Reshaping a nanobody against a bacterial DUF2384 protein

The starting design is a nanobody that rests all three of its CDR loops on a largely helical target, a bacterial DUF2384 domain-containing protein. The structures are models, so every effect on binding described here is a prediction rather than a measurement.

Target sequence: MAMRVQTKPQPRPAAVLGKALIRAAGSLGLTQAEVAAVVGSSAASVSRTFAGGRGVDPDSAEGRLALLFVRVFRSLDALVGGDGAKARLWLDADNRHLGGNPRRLLGTAQGLVHVAEYLDAMRGTL

Starting nanobody: QVQLQESGGGLVQAGGSLRLSCAASGNIDLLIIMGWYRQAPGKEREFVAAIKGERITKYADSVKGRFTISRDNAKNTVYLQMNSLKPEDTAVYYCASTLNGYWGQGTQVTVSS

Backbone model:
């Protein structure tokens, strides 16, 4: 039986990023209100993304923050070996290098960048 | 809060060995990645070794093959076995919880020629 080259449409980038955001938020135990703060969107917009009615445009301001947050999740997940409980413990603990609680830092653009850069540096150690 | 206390430092001749210990107390569930760092007089603190879990390790190039990091989670203790010591290894050695920025007070290692 001859196989045809790909018969399915490619996923849209906004749908892919929306799914990644939902997965990262769920794995890290963020509420939708926390996600809204992270990506700079309304609670209503975040609710629609979680319900599957809205993607996240990677070229938007929201999308750039969402990409940084997904990077935070991927870096932290790698460092904890996929242990979500340990990832959530790290987010909620005081961090002497970051000068506070990482979960709260995620809620500003400056804090989100700071956490992402910190975790990338720590991955370089292991 | 986590407290880290190093011990086992001292004076040793070149070619000798020392074993450093780092005892941890407090909220030990935060101790995902543990490491050793050192600081010689007039120099920046530098990475020596790290361990994730009990088996995943990394070493600075300058200590590979001579130093071994290990961990006993039952005792909440991390070790640094230092063999074939050189005068260049002279430094204060610090234990750290790498992801959270907790540090011990340090223990002096002095290697004489």
């Amino acid at each position: 039986m001859a196989m045809r080259v790909q018969t399915k449409p490619q996923p849209r980038p906004a749908a892919v990023l929306g799914k990644a955001l939902i997965r990262a938020a769920g794995s890290l135990g963020l509420t939708q209100a926390e996600v809204a703060a992270v990506v700079g969107s309304s609670a209503a917009s975040v609710s629609r993304t979680f319900a599957g009615g809205r993607g996240v445009d990677p070229d938007s301001a929201e999308g750039r923050l969402a990409l940084l947050f997904v990077r935070v999740f991927r870096s932290l997940d790698a460092l904890v070996g996929g242990d979500g409980a340990k990832a959530r413990l790290w987010l909620d603990a005081d961090n002497r290098h970051l000068g506070g609680n990482p979960r709260r830092l995620l809620g500003t653009a400056q804090g989100l960048v700071h956490v992402a850069e910190y975790l990338d540096a720590m991955r370089g150690t292991l | 809060q986590v407290q880290l206390q190093e011990s086992g430092g001292g004076l040793v001749q070149a070619g000798g060995s020392l074993r450093l210990s780092c005892a941890a107390s407090g909220n030990i569930d935060l101790l995902i990645i543990m490491g050793w760092y050192r600081q010689a007089p007039g120099k920046e603190r530098e990475f020596v070794a790290a361990i994730k879990g009990e088996r995943i390790t990394k070493y600075a190039d300058s200590v590979k093959g001579r130093f071994t990091i290990s961990r006993d989670n039952a005792k909440n203790t991390v070790y640094l076995q230092m063999n074939s010591l050189k005068p260049e290894d002279t430094a204060v050695y610090y234990c750290a919880s790498t992801l959270n920025g907790y540090w011990g007070q340090g223990t002096q290692v002095t290697v004489s020629s």

Numbering runs sequentially along each chain, not by an antibody scheme. In CDR1, Leu30 lies against target Leu89 and Ala93, Ile32 against Val80 and Lys86, and Ile33 against the C-terminal Leu126. In CDR2, Ala50 and Lys58 also meet Leu126, while Lys52 and Lys58 hydrogen-bond to the target backbone at Ala78 and Thr125, respectively. In CDR3, Leu99 nestles among target Leu79, Trp90 and Met122, and the main chain from Thr98 to Asn100 bonds to target Trp90, Asn95, Arg96 and Tyr118. Nanobody Tyr102 reaches target Asp94 and Arg96.

Each trial changes the nanobody and is compared with the best design so far, the incumbent.

Trial 1 makes Leu30→Tyr and Lys52→Leu, and the predicted effect is negative. The variant has no reliable placement on the target. Leucine cannot donate the hydrogen bond that Lys52 gives to target Ala78, a plausible cost, though the two changes cannot be separated here.

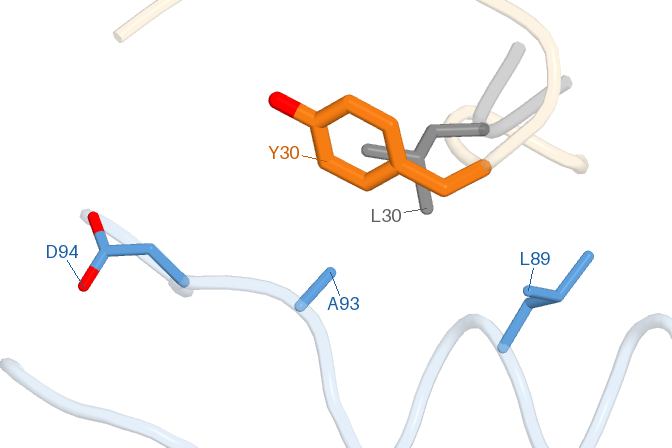
Leu30→Tyr beside target Leu89, Ala93 and Asp94, with the old side chain gray, the new one orange and target residues blue. Dashes in these pictures mark polar contacts in a single prediction; some don't hold up in repeat predictions, and the text doesn't count them.

Trial 2, Thr98→Gly with Asn100→Phe, is predicted to diminish binding. Both original residues bond through their main chains, to target Tyr118 and Arg96 respectively. Glycine may leave this stretch of CDR3 too flexible, but the model is too uncertain to show it.

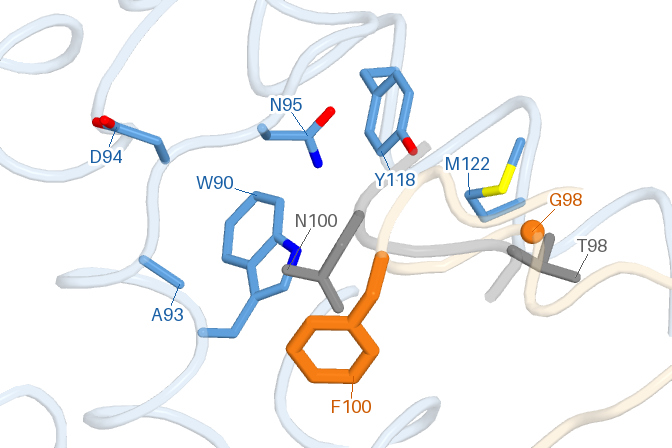
Asn100→Phe and Thr98→Gly near target Trp90, Ala93, Tyr118 and Met122.

For Thr57→Val and Gly101→Leu in trial 3, the predicted effect is negative. Thr57 only grazes target Leu126, and Gly101 brushes Arg96, His97 and Tyr118. No clear binding mode emerges; perhaps leucine needs more room than the glycine site offers.

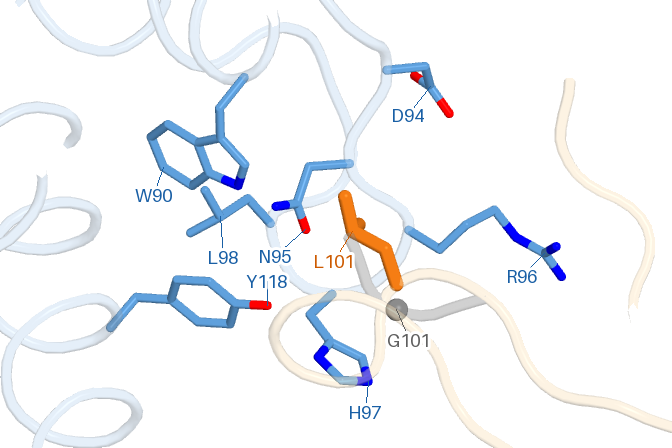
Gly101→Leu, overlaid on the earlier design's pose, near target Arg96, His97 and Tyr118.

Trial 4 brings Lys52→Arg and Thr98→Lys, which are predicted to boost binding. Arg52 keeps the bond to the target's Ala78 backbone, adds one to that of Leu79 and leans on Val80, as suits a broad guanidinium group with several donors. Lys98 retains the main-chain bond to target Tyr118, lies along Met122, and bonds to Thr125 and the Met122 backbone. Nanobody Ile33 also gains contact with target Leu79. Either change could supply the benefit, and both enter the incumbent.

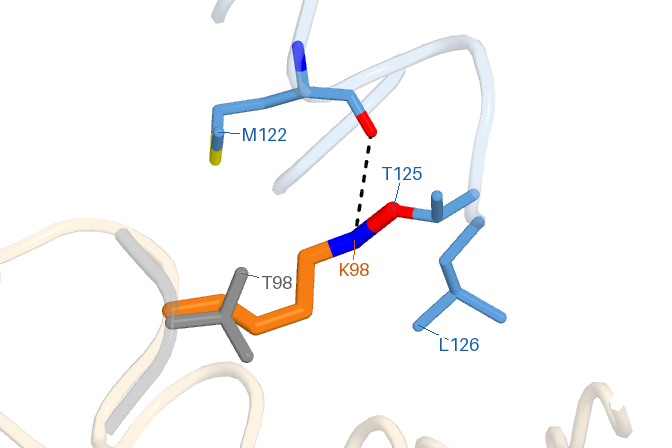
Thr98→Lys beside target Met122, Thr125 and Leu126.

With Leu99→Arg and Gly101→Ala in trial 5, the predicted effect is strongly negative, and the complex cannot be modeled with confidence. Leu99 sits in a hydrophobic hollow by target Trp90, where a charged arginine would probably be costly to bury. The alanine's share is unknown.

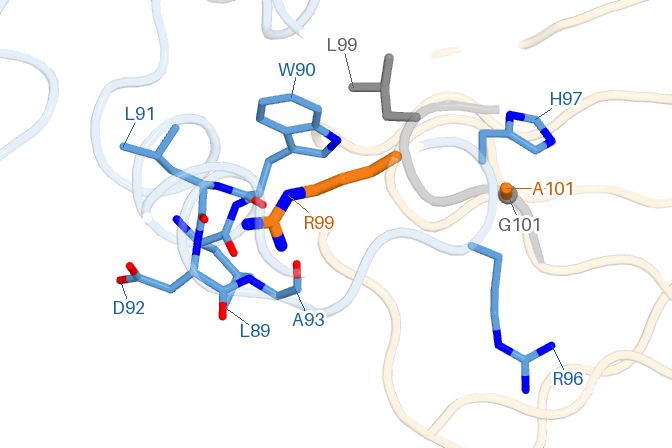
Leu99→Arg and Gly101→Ala, overlaid on the earlier design's pose, near target Trp90, Arg96 and His97.

Trial 6 pairs Leu30→Ser with Asn100→Asp and is predicted to diminish binding. The pose becomes uncertain. Serine gives up most of the nonpolar surface that covers target Leu89 and Ala93, and aspartate may put an unwelcome charge near the same patch.

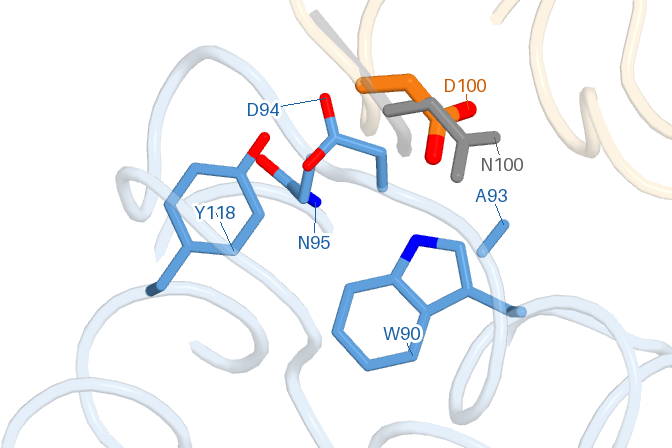
Asn100→Asp near target Trp90, Ala93, Asp94 and Asn95.

In trial 7 the changes are Leu30→Tyr and Asn100→Phe, and the predicted effect is positive. Tyr30 stays on target Leu89, while Phe100 trades the backbone bond to Arg96 for packing against Leu89, Trp90 and Ala93. Covering this hydrophobic patch seems to outweigh the losses, which include Lys98's bond to the target Met122 backbone and Tyr102's contact with Arg96. Both changes are kept. Each appeared earlier in a losing pair, so those setbacks may have come from their partners, or from the absence of Arg52 and Lys98.

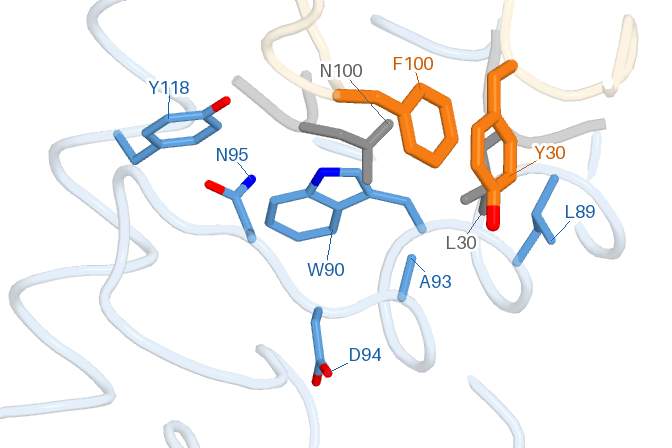
Asn100→Phe and Leu30→Tyr around target Leu89, Trp90 and Ala93.

Leu99→Ile and Phe100→Ser, in trial 8, are predicted to diminish binding sharply. No dependable pose remains. Serine removes the ring from target Leu89, Trp90 and Ala93, and isoleucine, branching close to the main chain, may fit against Trp90 less well than leucine.

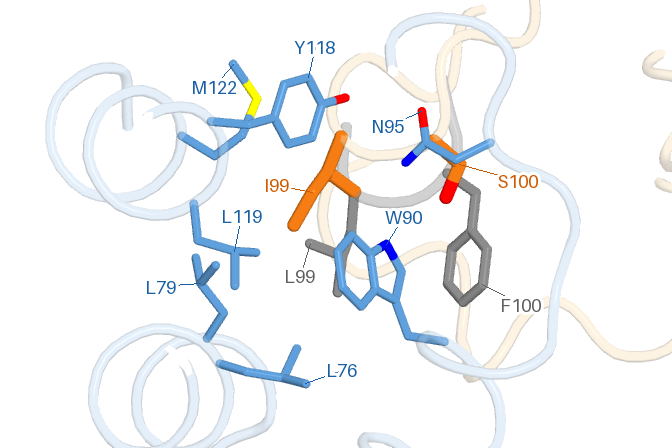
Leu99→Ile and Phe100→Ser near target Leu79, Trp90, Tyr118 and Met122.

Trial 9 tries Thr57→Glu and Phe100→Ile, with a strongly negative predicted effect. The model no longer settles on an interface. Thr57 hardly meets the target, so suspicion falls on isoleucine, which lacks the flat face Phe100 presents to the Trp90 patch, although the new charge could also matter.

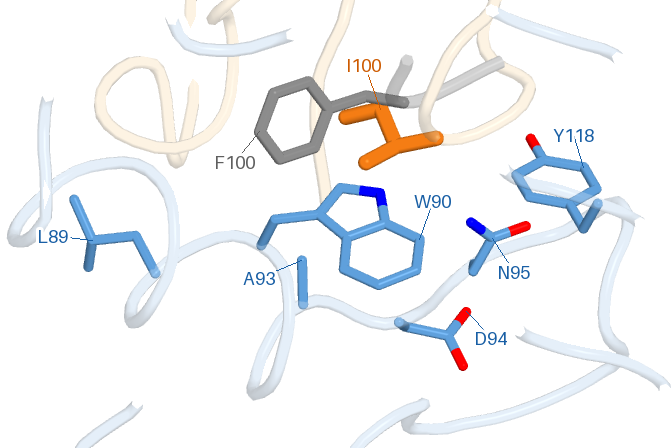
Phe100→Ile beside target Leu89, Trp90 and Ala93.

Trial 10 introduces Lys98→Tyr and Leu99→Phe, and these are predicted to diminish binding greatly. Tyrosine is unlikely to reproduce the lysine's bonds to target Thr125, and phenylalanine may overfill the space by Trp90. With the docking unresolved, both explanations are tentative.

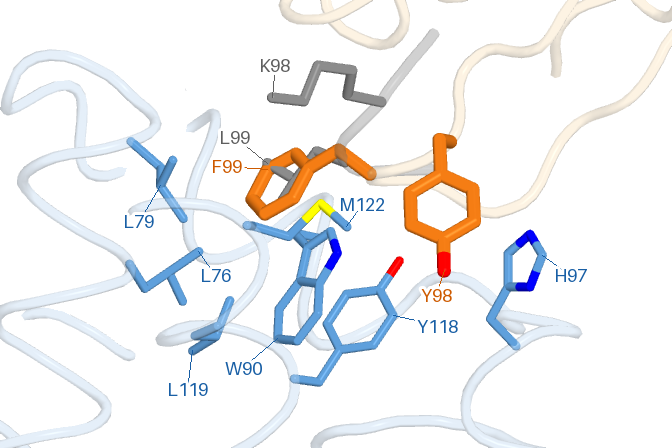
Leu99→Phe and Lys98→Tyr near target Leu79, Trp90, Tyr118 and Met122.

For trial 11, Asp29→Glu with Gly101→Ser, the predicted effect is positive. Glu29 rests on target Leu89 as the aspartate did, and Ser101 skims Asn95 as well as His97 and Tyr118. These nearly unchanged contacts do not explain the gain. The pair joins the incumbent.

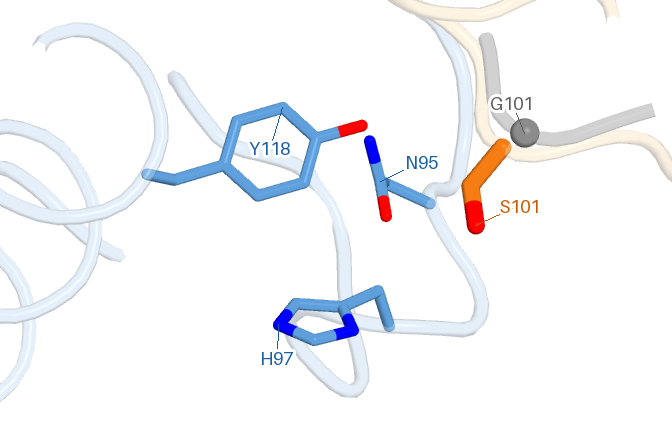
Gly101→Ser beside target Asn95, His97 and Tyr118.

Trial 12 makes Tyr30→His and Ser101→Thr, and the predicted effect is negative by a wide margin. The nanobody's position is left in doubt. Histidine offers a smaller, more polar ring to target Leu89 and Ala93, while threonine's extra methyl may crowd the site by His97 and Tyr118.

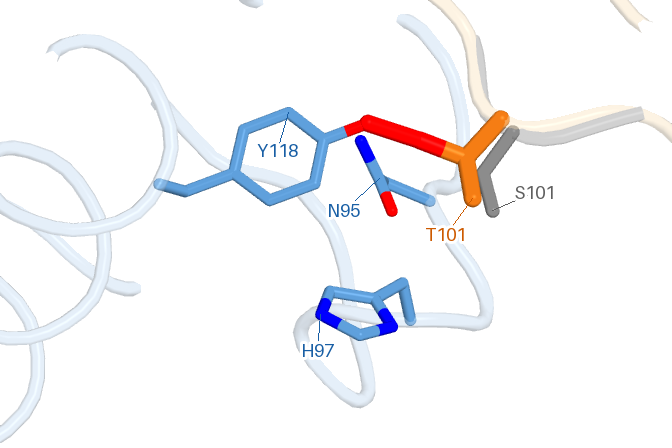
Ser101→Thr beside target Asn95, His97 and Tyr118.

Ile51→Asn and Phe100→Ile, in trial 13, are predicted to diminish binding severely, leaving no trustworthy pose. Ile51 has no persistent target contact, though replacing it could disturb the nanobody's own packing. Isoleucine at 100 has now fared badly with two different partners, strengthening the inference that the patch around target Trp90 prefers the ring.

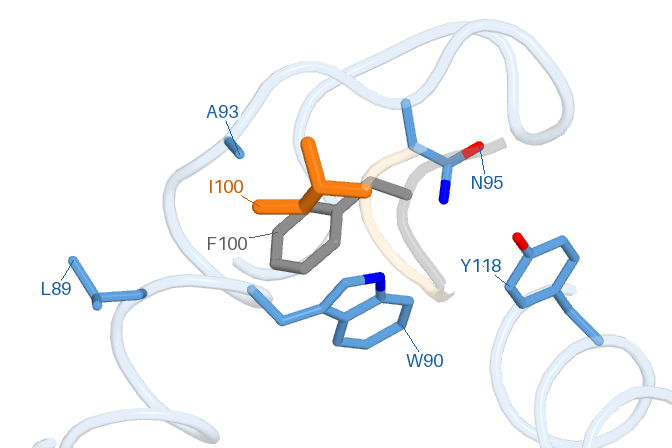
Phe100→Ile near target Leu89, Trp90, Ala93 and Tyr118.

In trial 14, Lys58→Phe and Leu99→Trp have a strongly negative predicted effect. Lys58 lies along target Thr125 and Leu126, and Leu99 bonds through its backbone to Trp90, Asn95 and Tyr118. A bulky indole could push that backbone out of reach, but no convincing complex is available to check.

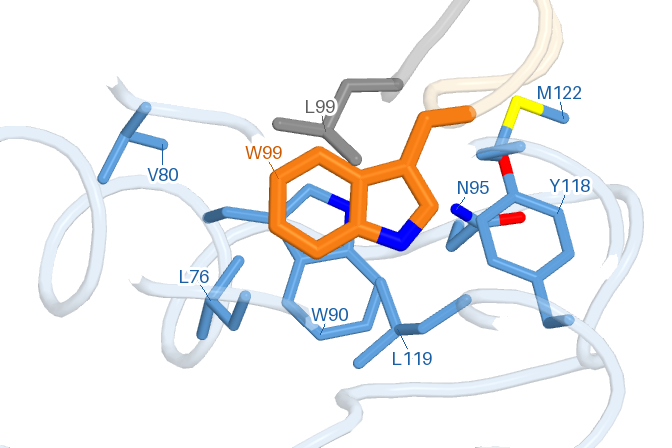
Leu99→Trp, overlaid on the earlier design's pose, among target Leu76, Val80, Trp90, Tyr118 and Met122.

Trial 15, Arg52→Lys with Lys98→Ile, is predicted to diminish binding. Lys52 makes only glancing contact with target Ala78 and Leu79, losing the arginine's hydrogen bonds and its packing on Val80. Ile98 keeps the backbone bond to target Tyr118 and the contact with Met122, but cannot bond to Thr125. Lost polar contacts at both sites are the likely cause.

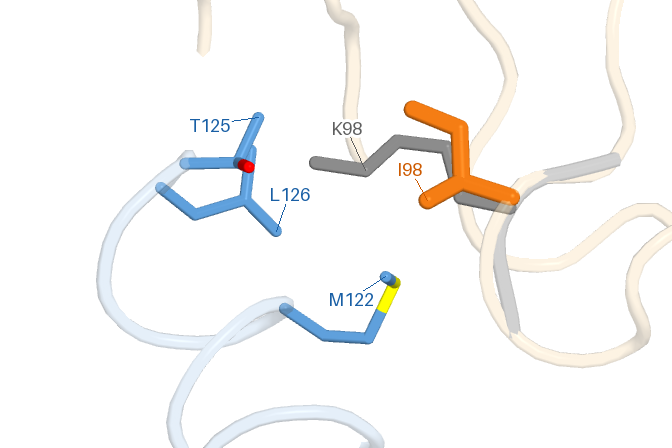
Lys98→Ile beside target Met122, Thr125 and Leu126.

With Ala50→Leu and Lys98→Met in trial 16, the predicted effect is negative. Met98 preserves the contacts with target Tyr118 and Met122 but again drops the bonds to Thr125, suggesting that lysine's amino group matters. Leu50 reaches target Thr125 as well as Leu126, and nanobody Lys58 gains bonds to the backbone of both, but Ile33 loses its contact with Leu126. The added contacts apparently do not compensate.

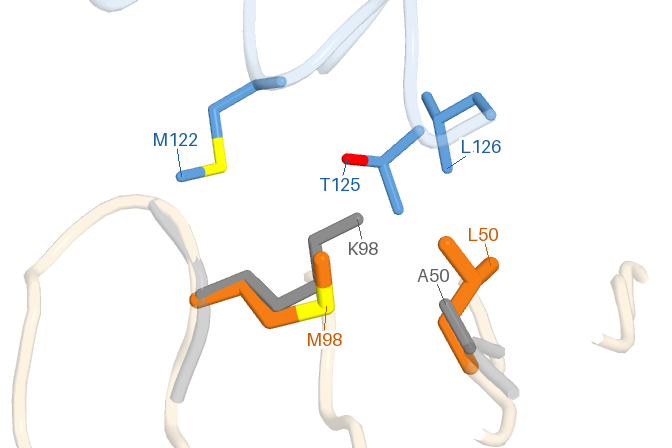
Lys98→Met and Ala50→Leu around target Met122, Thr125 and Leu126.

Trial 17 combines Ala50→Gln and Arg52→Ile, which are predicted to diminish binding substantially. The interface is no longer well defined. Isoleucine cannot replace the arginine's bonds to target Ala78 and Leu79, and glutamine may be too large and polar beside Leu126.

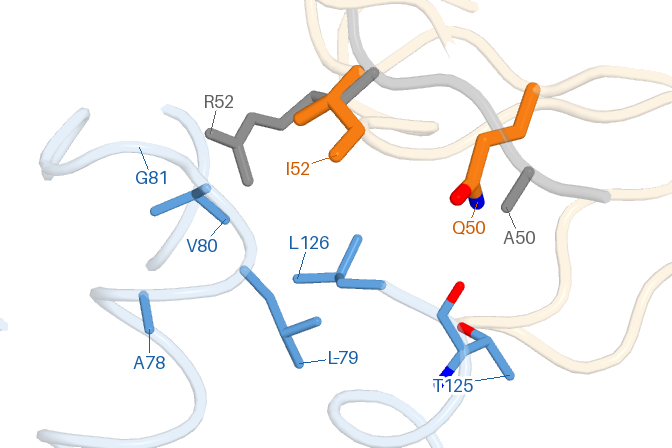
Arg52→Ile and Ala50→Gln near target Ala78, Leu79, Val80 and Leu126.

The best design overall is the incumbent from trial 11, carrying Asp29→Glu, Leu30→Tyr, Lys52→Arg, Thr98→Lys, Asn100→Phe and Gly101→Ser. It is predicted to bind far better than the start, with a confidently modeled interface that also places framework Phe47 against target Thr125.

Final nanobody: QVQLQESGGGLVQAGGSLRLSCAASGNIEYLIIMGWYRQAPGKEREFVAAIRGERITKYADSVKGRFTISRDNAKNTVYLQMNSLKPEDTAVYYCASKLFSYWGQGTQVTVSS

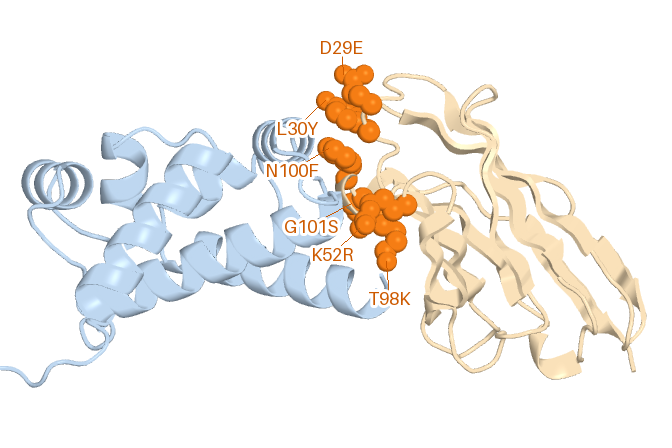
The whole final complex, with the target pale blue, the nanobody pale orange and the side chains that differ from the start as orange spheres.

Against this target, the predictions favor hydrophobic coverage flanked by long hydrogen-bond donors, though the changes came in pairs and individual preferences remain inferences. Leucine is favored at nanobody position 99, against target Trp90, with its backbone bonded to Trp90, Asn95 and Tyr118. Aromatic side chains, Phe100 and Tyr30, suit the patch around target Leu89 and Ala93. Arg52 serves the target backbone at Ala78 and Leu79, and Lys98 combines packing on Met122 with bonds to Thr125. Nanobody Ile33, Ala50 and Lys58 surround the terminal Leu126, while Glu29 and Ser101 are favored together for no evident structural reason.

The predictions argue against charge, beta-branching or aromatic bulk at 99, against smaller or more polar replacements for Tyr30 and Phe100, and against nonpolar side chains at 52 and 98. They also favor keeping 50 small and 101 no larger than serine.